Mutating a minibinder against ArdR

The target is the antirestriction protein ArdR from the Pseudomonas syringae group.

Target sequence: MQQLIEALRSTAAKWRAGNLEYREGVVLIWQGAVYGWKDSLRDPSDENPGVYAVNETDHIFIAEGGDECNGAKCWVAAVLDNK

Starting binder: MTLFNKMMKVLEELAKTPEEVEANKDRLVEEFKKIMKGSSMRMIFILRDEEGLFEVRATRYENGEVKVTYERLPQ

Predicted starting complex, target first:
Amino acid sequence: MQQLIEALRSTAAKWRAGNLEYREGVVLIWQGAVYGWKDSLRDPSDENPGVYAVNETDHIFIAEGGDECNGAKCWVAAVLDNK
Amino acid sequence: MTLFNKMMKVLEELAKTPEEVEANKDRLVEEFKKIMKGSSMRMIFILRDEEGLFEVRATRYENGEVKVTYERLPQ
């Protein structure tokens, strides 16, 4: 779990470093690769269940519910940073 | 249908090569405007042709405009 979290955060940070105008919003990651960005965490049905979203403060969300045909039903916090 | 899959179906028709992306750029923008909704977003696709891999990026801005760019990838 911690290795996955660190990998997701690193992948998102690396992408943002190459895409400086995208400081806010969420980086969308599928199977370890960035495939998109949105200016806010929204529209879970746009994504396959199992997609991760990483926001600018390194909070991680996972798209849950639904199916690949209809997209996910909700975003769920995968890890919360209590700091 | 997910956003990615809707856009992939368009790319399968209009964007088989970087040359096709350039030739069909206006149609790609038109189709992606129908699919990409809401505030700003960017979608990134890795595609393959006979020469290798290329990337297509579709960006929707806050004003609703869509830009499509592409780049041949090494390897």

All structures and outcomes here are computed predictions, and none has been checked by experiment.

Problem: The first trial applies p.Phe4Tyr/p.Lys25Leu/p.Ser40Lys/p.Leu53Glu to the starting binder. Its Phe4 grazes target Tyr35 and Asp46, its loop residue Ser40 hydrogen-bonds to target Asp39, and its Lys25 and Leu53 make no lasting target contact. What happens?

Solution: The design comes out far ahead in the prediction and becomes the parent sequence, the base for further mutations. Binder Lys40 keeps the backbone bonds to target Asp39 and trades serine's side-chain bond for packing against target Trp37 and Asp39. Its long, positive side chain may suit this aromatic and acidic patch, though no single mutation can be credited.

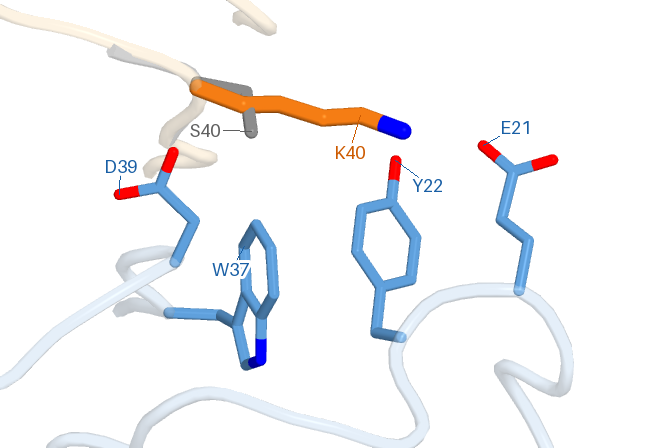
Close-up of p.Ser40Lys, with the old side chain gray, the new one orange, and target Glu21, Tyr22, Trp37 and Asp39 blue. In every panel, a dashed line is a polar contact in that particular model; only those that persist from model to model count as bonds in the text.

Problem: How does p.Lys37Asp/p.Ser39Tyr/p.Lys40Met/p.Met43Val fare? Binder Lys37 brushes target Arg42, and binder Ser39 hydrogen-bonds to target Asp39 and Arg42. Binder Lys40 lies against target Trp37 and Asp39, and binder Met43 against target Tyr35.

Solution: It is far less likely to bind, by the model, and is dropped. The binder cannot be placed reliably, so there are no contacts to explain the loss.

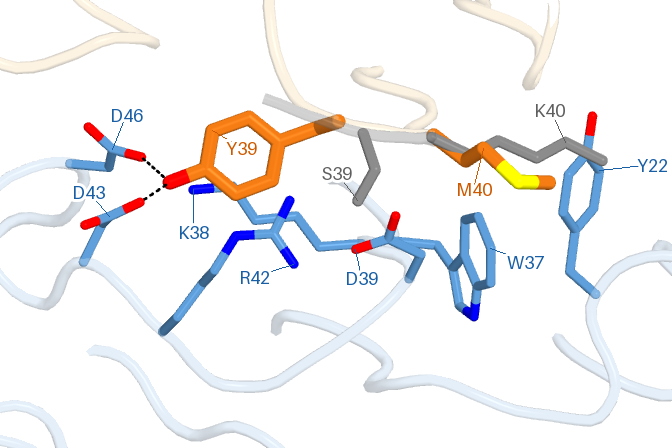
The mutations p.Lys40Met/p.Ser39Tyr, with target residues including Trp37, Asp39 and Arg42.

Problem: Ile44, in the binder's first strand, pairs its backbone with target Tyr35 and rests against target Trp15 and Tyr35. What does p.Ile44Thr do?

Solution: The mutation is predicted to be harmful, and the parent sequence stays. Threonine preserves the backbone bond but loses the packing, probably because it is too small and polar for these aromatic rings.

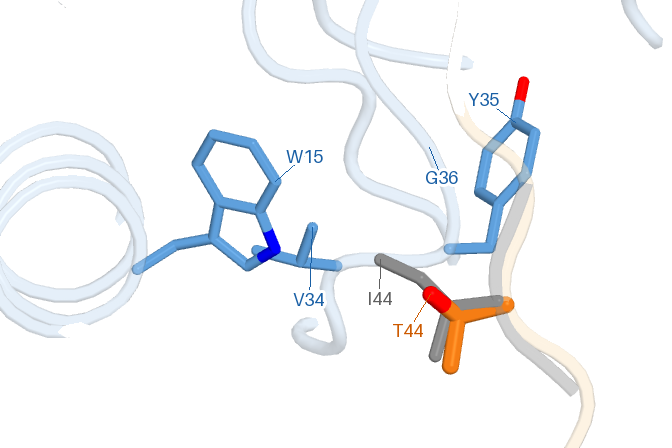
The mutation p.Ile44Thr beside target Trp15, Val34, Tyr35 and Gly36.

Problem: What follows from p.Tyr4Leu/p.Gly38Phe/p.Ser39Gln/p.Arg42Tyr? Binder Tyr4 and Gly38 only skim the target, while binder Ser39 bonds to target Asp39 and Arg42. The binder's own Arg42, in the first strand, lies against target Tyr22, hydrogen-bonds to it, and pairs backbones with target Trp37.

Solution: This variant falls far behind in the prediction and is discarded. No dependable model of the complex emerges, leaving the cause unresolved.

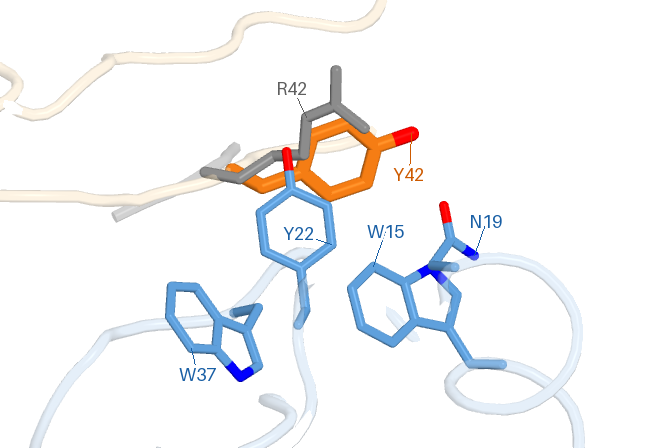
The mutation p.Arg42Tyr with target Trp15, Asn19, Tyr22 and Trp37.

Problem: Binder Glu62 sits in a loop near target Asp39, which is also negative. What is the effect of p.Glu62Lys?

Solution: It is predicted to be helpful and joins the parent sequence. The lysine hardly reaches target Asp39, so relief of charge repulsion is a likelier reason than direct bonding. Binder Lys40 also gains a backbone hydrogen bond to target Arg42.

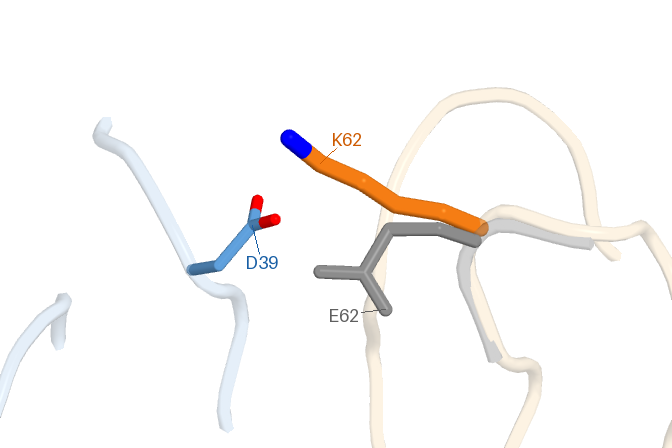
The mutation p.Glu62Lys near target Asp39.

Problem: Gly38, in a binder loop, lightly touches target Arg42. How does p.Gly38Thr compare?

Solution: By the model, the variant is less likely to bind, so glycine stays. Threonine makes the same faint contact, but binder Ser39 and Lys40 lose their backbone hydrogen bonds to target Arg42. A branched residue may disturb a loop shape that glycine allows.

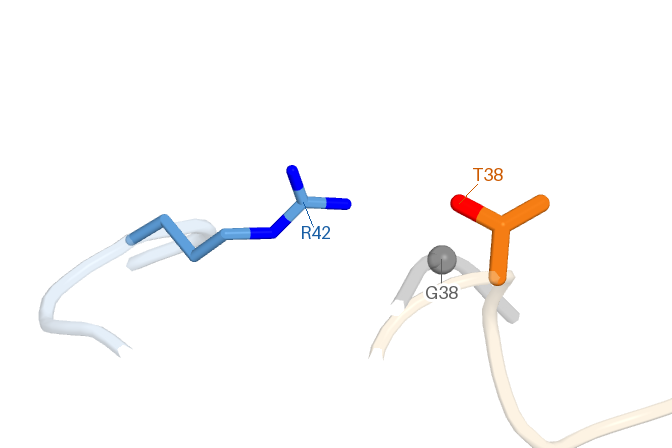
The mutation p.Gly38Thr near target Arg42.

Problem: Binder Arg42 now leans on target Tyr22 and Trp37 and still hydrogen-bonds to that tyrosine. What comes of p.Arg42Trp?

Solution: The prediction puts it far behind, and it is not kept. Tryptophan retains the backbone pairing but leaves target Tyr22 to lie against target Trp15, Gly36 and Trp37, while binder Ile44 loses its hold on target Trp15. The bulky ring seems to displace useful packing.

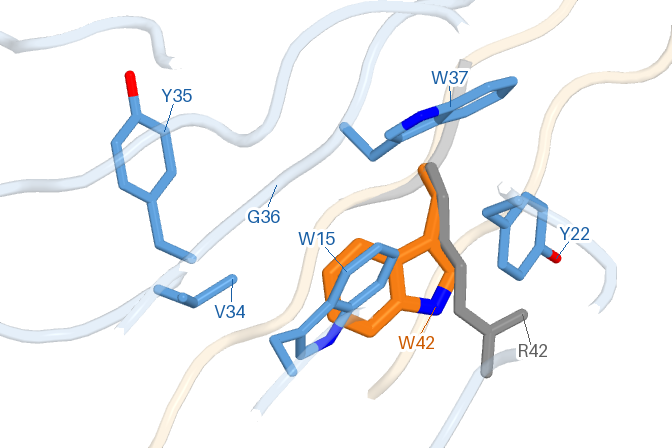
The mutation p.Arg42Trp among target residues including Trp15, Tyr22, Gly36 and Trp37.

Problem: What about p.Asn5Val/p.Ser39Lys/p.Lys40Met/p.Arg42Tyr? Binder Asn5, in the first helix, grazes target Glu68. Binder Ser39 and Lys40 bond to target Asp39 and Arg42, and binder Arg42 to target Tyr22.

Solution: The set is predicted to be very harmful, leaving the parent sequence unchanged. Binder Lys39 loses serine's bonds and sits near the like-charged target Lys38. Binder Tyr42 reaches target Trp15, which binder Ile44 again gives up. Either effect could contribute.

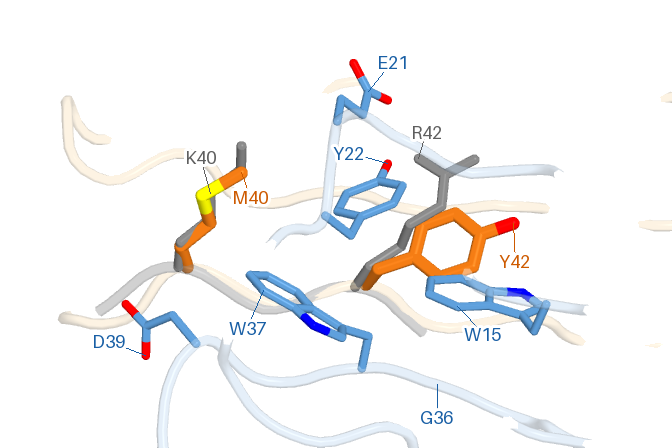
The mutations p.Lys40Met/p.Arg42Tyr, with target residues including Trp15, Tyr22, Trp37 and Asp39.

Problem: Binder Thr2 nestles against target Asp46, Glu47 and Asn48. Binder Met41, Arg42 and Met43 meet target Lys38, Tyr22 and Tyr35, respectively. Where does p.Thr2Tyr/p.Met41Ile/p.Arg42Phe/p.Met43Trp land?

Solution: It lands far behind in the prediction and is set aside. Binder Ile41 still meets target Lys38, but binder Phe42 cannot hydrogen-bond to target Tyr22, and binder Trp43 only skims target Tyr35. Binder Tyr2 shifts onto target Cys69, whose backbone bond to binder Met1 disappears. The damage may have several sources.

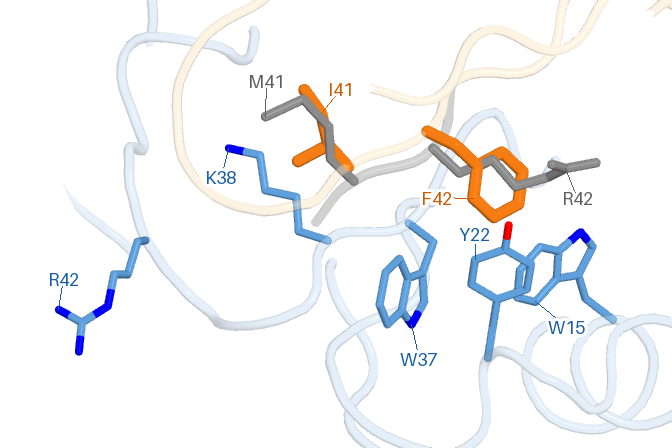
The mutations p.Arg42Phe/p.Met41Ile with target Trp15, Tyr22, Trp37, Lys38 and Arg42.

Problem: How does p.Lys40Ser/p.Ile44Val/p.Lys62Glu/p.Val68Ile perform? Binder Lys40 contacts target Trp37 and Asp39, and binder Ile44 target Trp15 and Tyr35. Binder Lys62 just reaches target Asp39, while binder Val68 has no lasting target contact.

Solution: The model makes it much less likely to bind, and the parent sequence stands. Binder Ser40 and Val44 keep their backbone pairing but lose the packing, and binder Glu62 again faces target Asp39. Thinner packing and renewed repulsion plausibly add up.

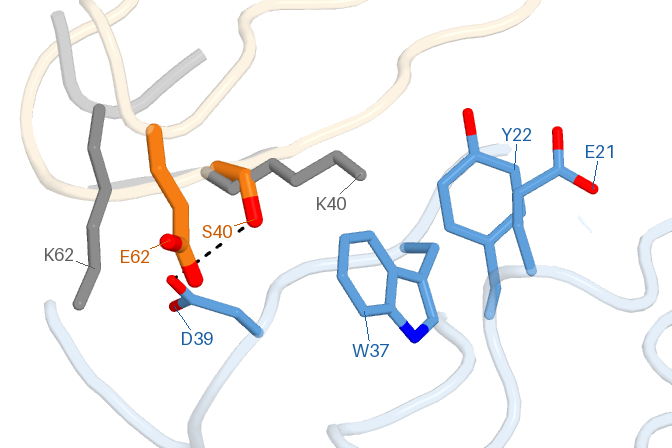
The mutations p.Lys40Ser/p.Lys62Glu with target Glu21, Tyr22, Trp37 and Asp39.

Problem: Met41, in the binder's first strand, rests on target Lys38. What does p.Met41Val change?

Solution: It is predicted to be harmless, but brings no clear gain and is not adopted. Valine also rests on target Lys38, suggesting that a shorter hydrophobic side chain suffices. Nearby, backbone bonds to target Arg42 vanish, while binder Lys40 gains a salt bridge to target Glu21 and binder Thr59 a hydrogen bond to target Tyr22.

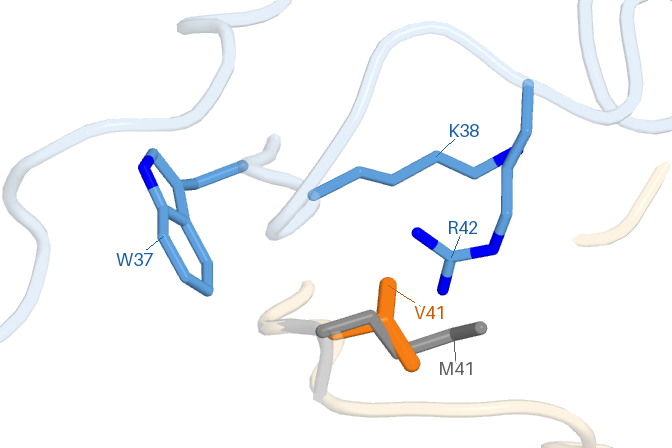
The mutation p.Met41Val beside target Trp37, Lys38 and Arg42.

Problem: Leu3, in the binder's first helix, presses against target Asp46 and shares a backbone hydrogen bond with it. How does p.Leu3Ile fare?

Solution: It comes out behind in the prediction, so leucine remains. Isoleucine makes the same contacts, which leaves the result largely unexplained, although branching next to the backbone generally suits helices less well.

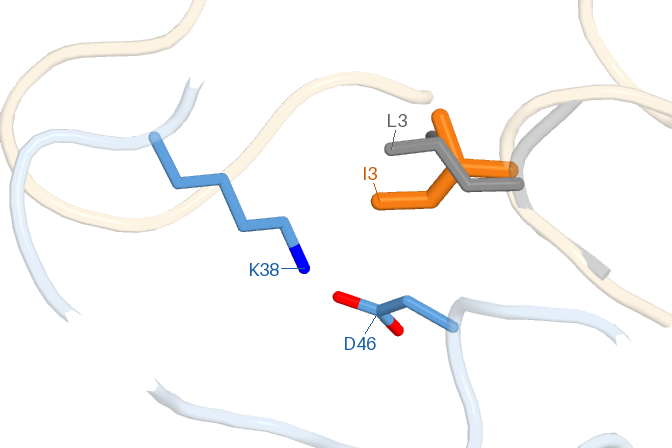
The mutation p.Leu3Ile near target Lys38 and Asp46.

Problem: What does p.Arg42Phe do alone, replacing the binder arginine that lies along target Tyr22 and Trp37?

Solution: The variant is far less likely to bind, by the model, and is rejected. Phenylalanine touches target Trp15, Tyr22, Gly36 and Trp37, yet the hydrogen bond to target Tyr22 is gone and binder Ile44 parts from target Trp15. As with tryptophan, the ring appears to cost more than it adds.

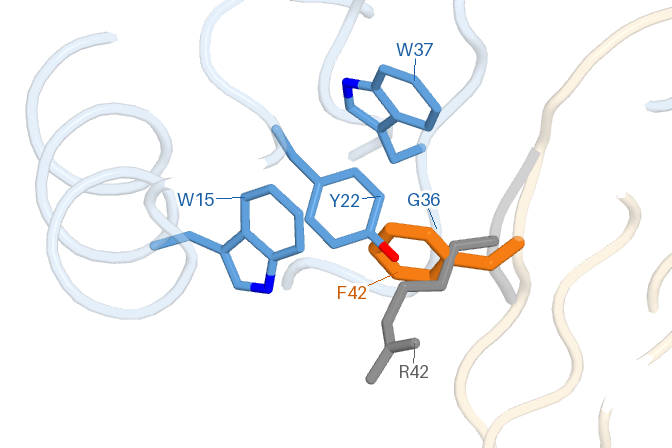
The mutation p.Arg42Phe among target Trp15, Tyr22, Gly36 and Trp37.

Problem: What results from p.Gly38Asn/p.Ser39Phe/p.Lys40Arg/p.Arg42Met? Binder Gly38 brushes target Arg42, binder Ser39 and Lys40 bond to target Asp39 and Arg42, and binder Arg42 bonds to target Tyr22.

Solution: The prediction is about level with the parent sequence, which is retained. Binder Phe39 covers target Lys38, Asp39 and Arg42, and binder Arg40 forms a salt bridge with target Glu24. Flexible binder Met42 fits against target Trp15 and Tyr22 without dislodging binder Ile44. These gains may offset the lost hydrogen bonds.

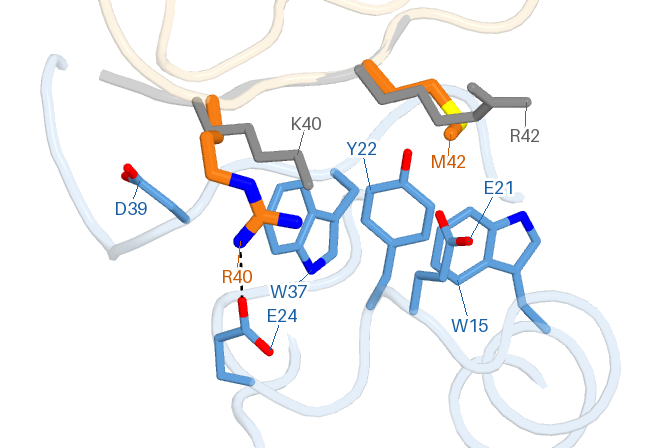
The mutations p.Lys40Arg/p.Arg42Met, with target residues including Trp15, Tyr22, Glu24 and Trp37.

Problem: Binder Leu3 holds target Asp46 through packing and a backbone bond. What is the effect of p.Leu3Asn?

Solution: It is predicted to be very harmful and is left out. Asparagine keeps those contacts and even adds a hydrogen bond to target Asp46, so the contacts do not explain the drop. Leucine's hydrophobic shape and preference for helices may matter more.

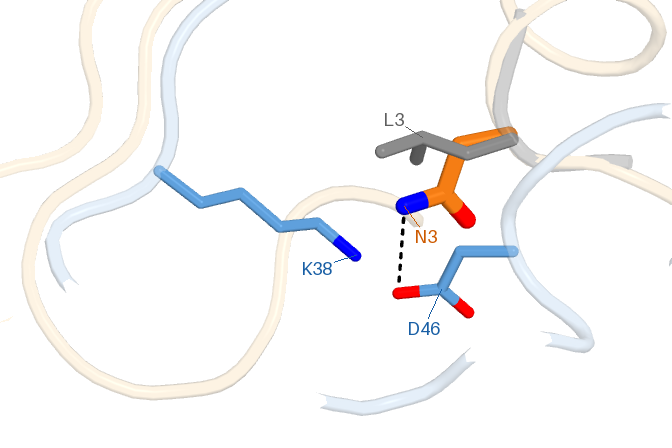
The mutation p.Leu3Asn near target Lys38 and Asp46.

Problem: Tyr4, in the binder's first helix, grazes target Tyr35 and Asp46. How does p.Tyr4Glu compare?

Solution: It trails in the prediction, and tyrosine stays. Glutamate skims target Asp46 and Asn48 but not Tyr35, and binder Thr2 loses its packing against target Glu47. A negative charge is probably unwelcome beside this acidic stretch.

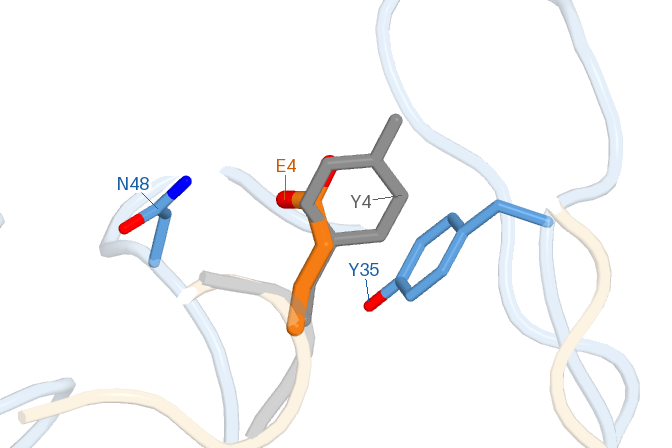
The mutation p.Tyr4Glu with target Tyr35 and Asn48.

Problem: Phe45, in the binder's first strand, has no lasting contact with the target. What does p.Phe45Leu do?

Solution: The design is more likely to bind, by the model, and becomes the parent sequence. Leucine makes no lasting target contact either. Binder Thr59 gains a hydrogen bond to target Tyr22, but that bond also appears with p.Met41Val and p.Leu3Ile without a net benefit. Altered packing within the binder is a possible cause that the contacts cannot confirm.

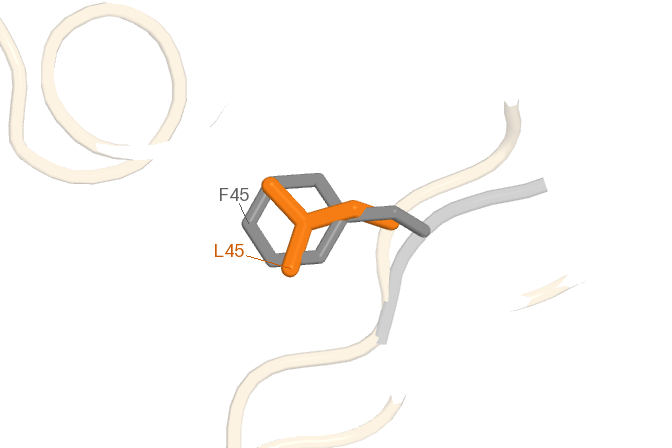
The mutation p.Phe45Leu, with no target residue close enough to be drawn.

The best design overall carries p.Phe4Tyr/p.Lys25Leu/p.Ser40Lys/p.Phe45Leu/p.Leu53Glu/p.Glu62Lys. It comes out far ahead of the starting binder in the prediction, with a confidently modelled interface.

Final binder: MTLYNKMMKVLEELAKTPEEVEANLDRLVEEFKKIMKGSKMRMILILRDEEGEFEVRATRYKNGEVKVTYERLPQ

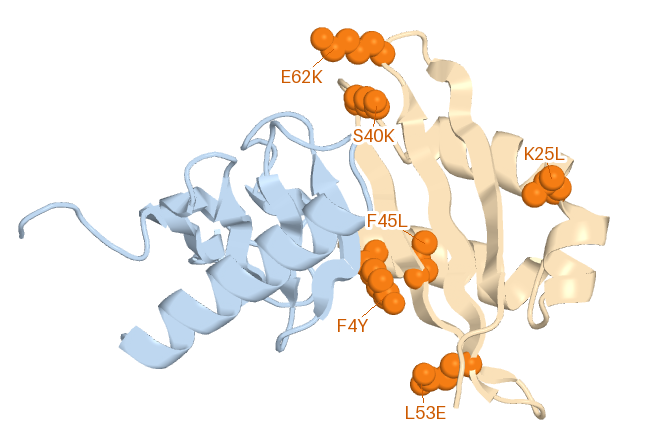
The whole final complex, with the target pale blue, the binder pale orange, and side chains that differ from the start as orange spheres.

The predictions favor a binder whose residues 40, 42 and 44 pair their backbones with target Asp39, Trp37 and Tyr35. That pairing survives in many weaker designs, so the side chains matter too. Binder position 44 does best with isoleucine against target Trp15 and Tyr35. Binder position 42 favors arginine along target Tyr22, with methionine tolerated in one combination. A long, positive side chain appears to suit binder position 40, though it is never tested alone. Between them, methionine or valine serves at 41, and methionine at 43 covers target Tyr35.

At the binder's N-terminus, the predictions favor keeping Thr2, Leu3 and Tyr4, which together meet target Tyr35 and Asp46 to Asn48. Elsewhere in the binder, they prefer glycine to threonine at 38, leucine to phenylalanine at 45, and lysine to glutamate at 62. They disfavor aromatic rings at binder position 42, threonine at 44, isoleucine or asparagine at 3, and negative charges near target Asp39 or Asp46.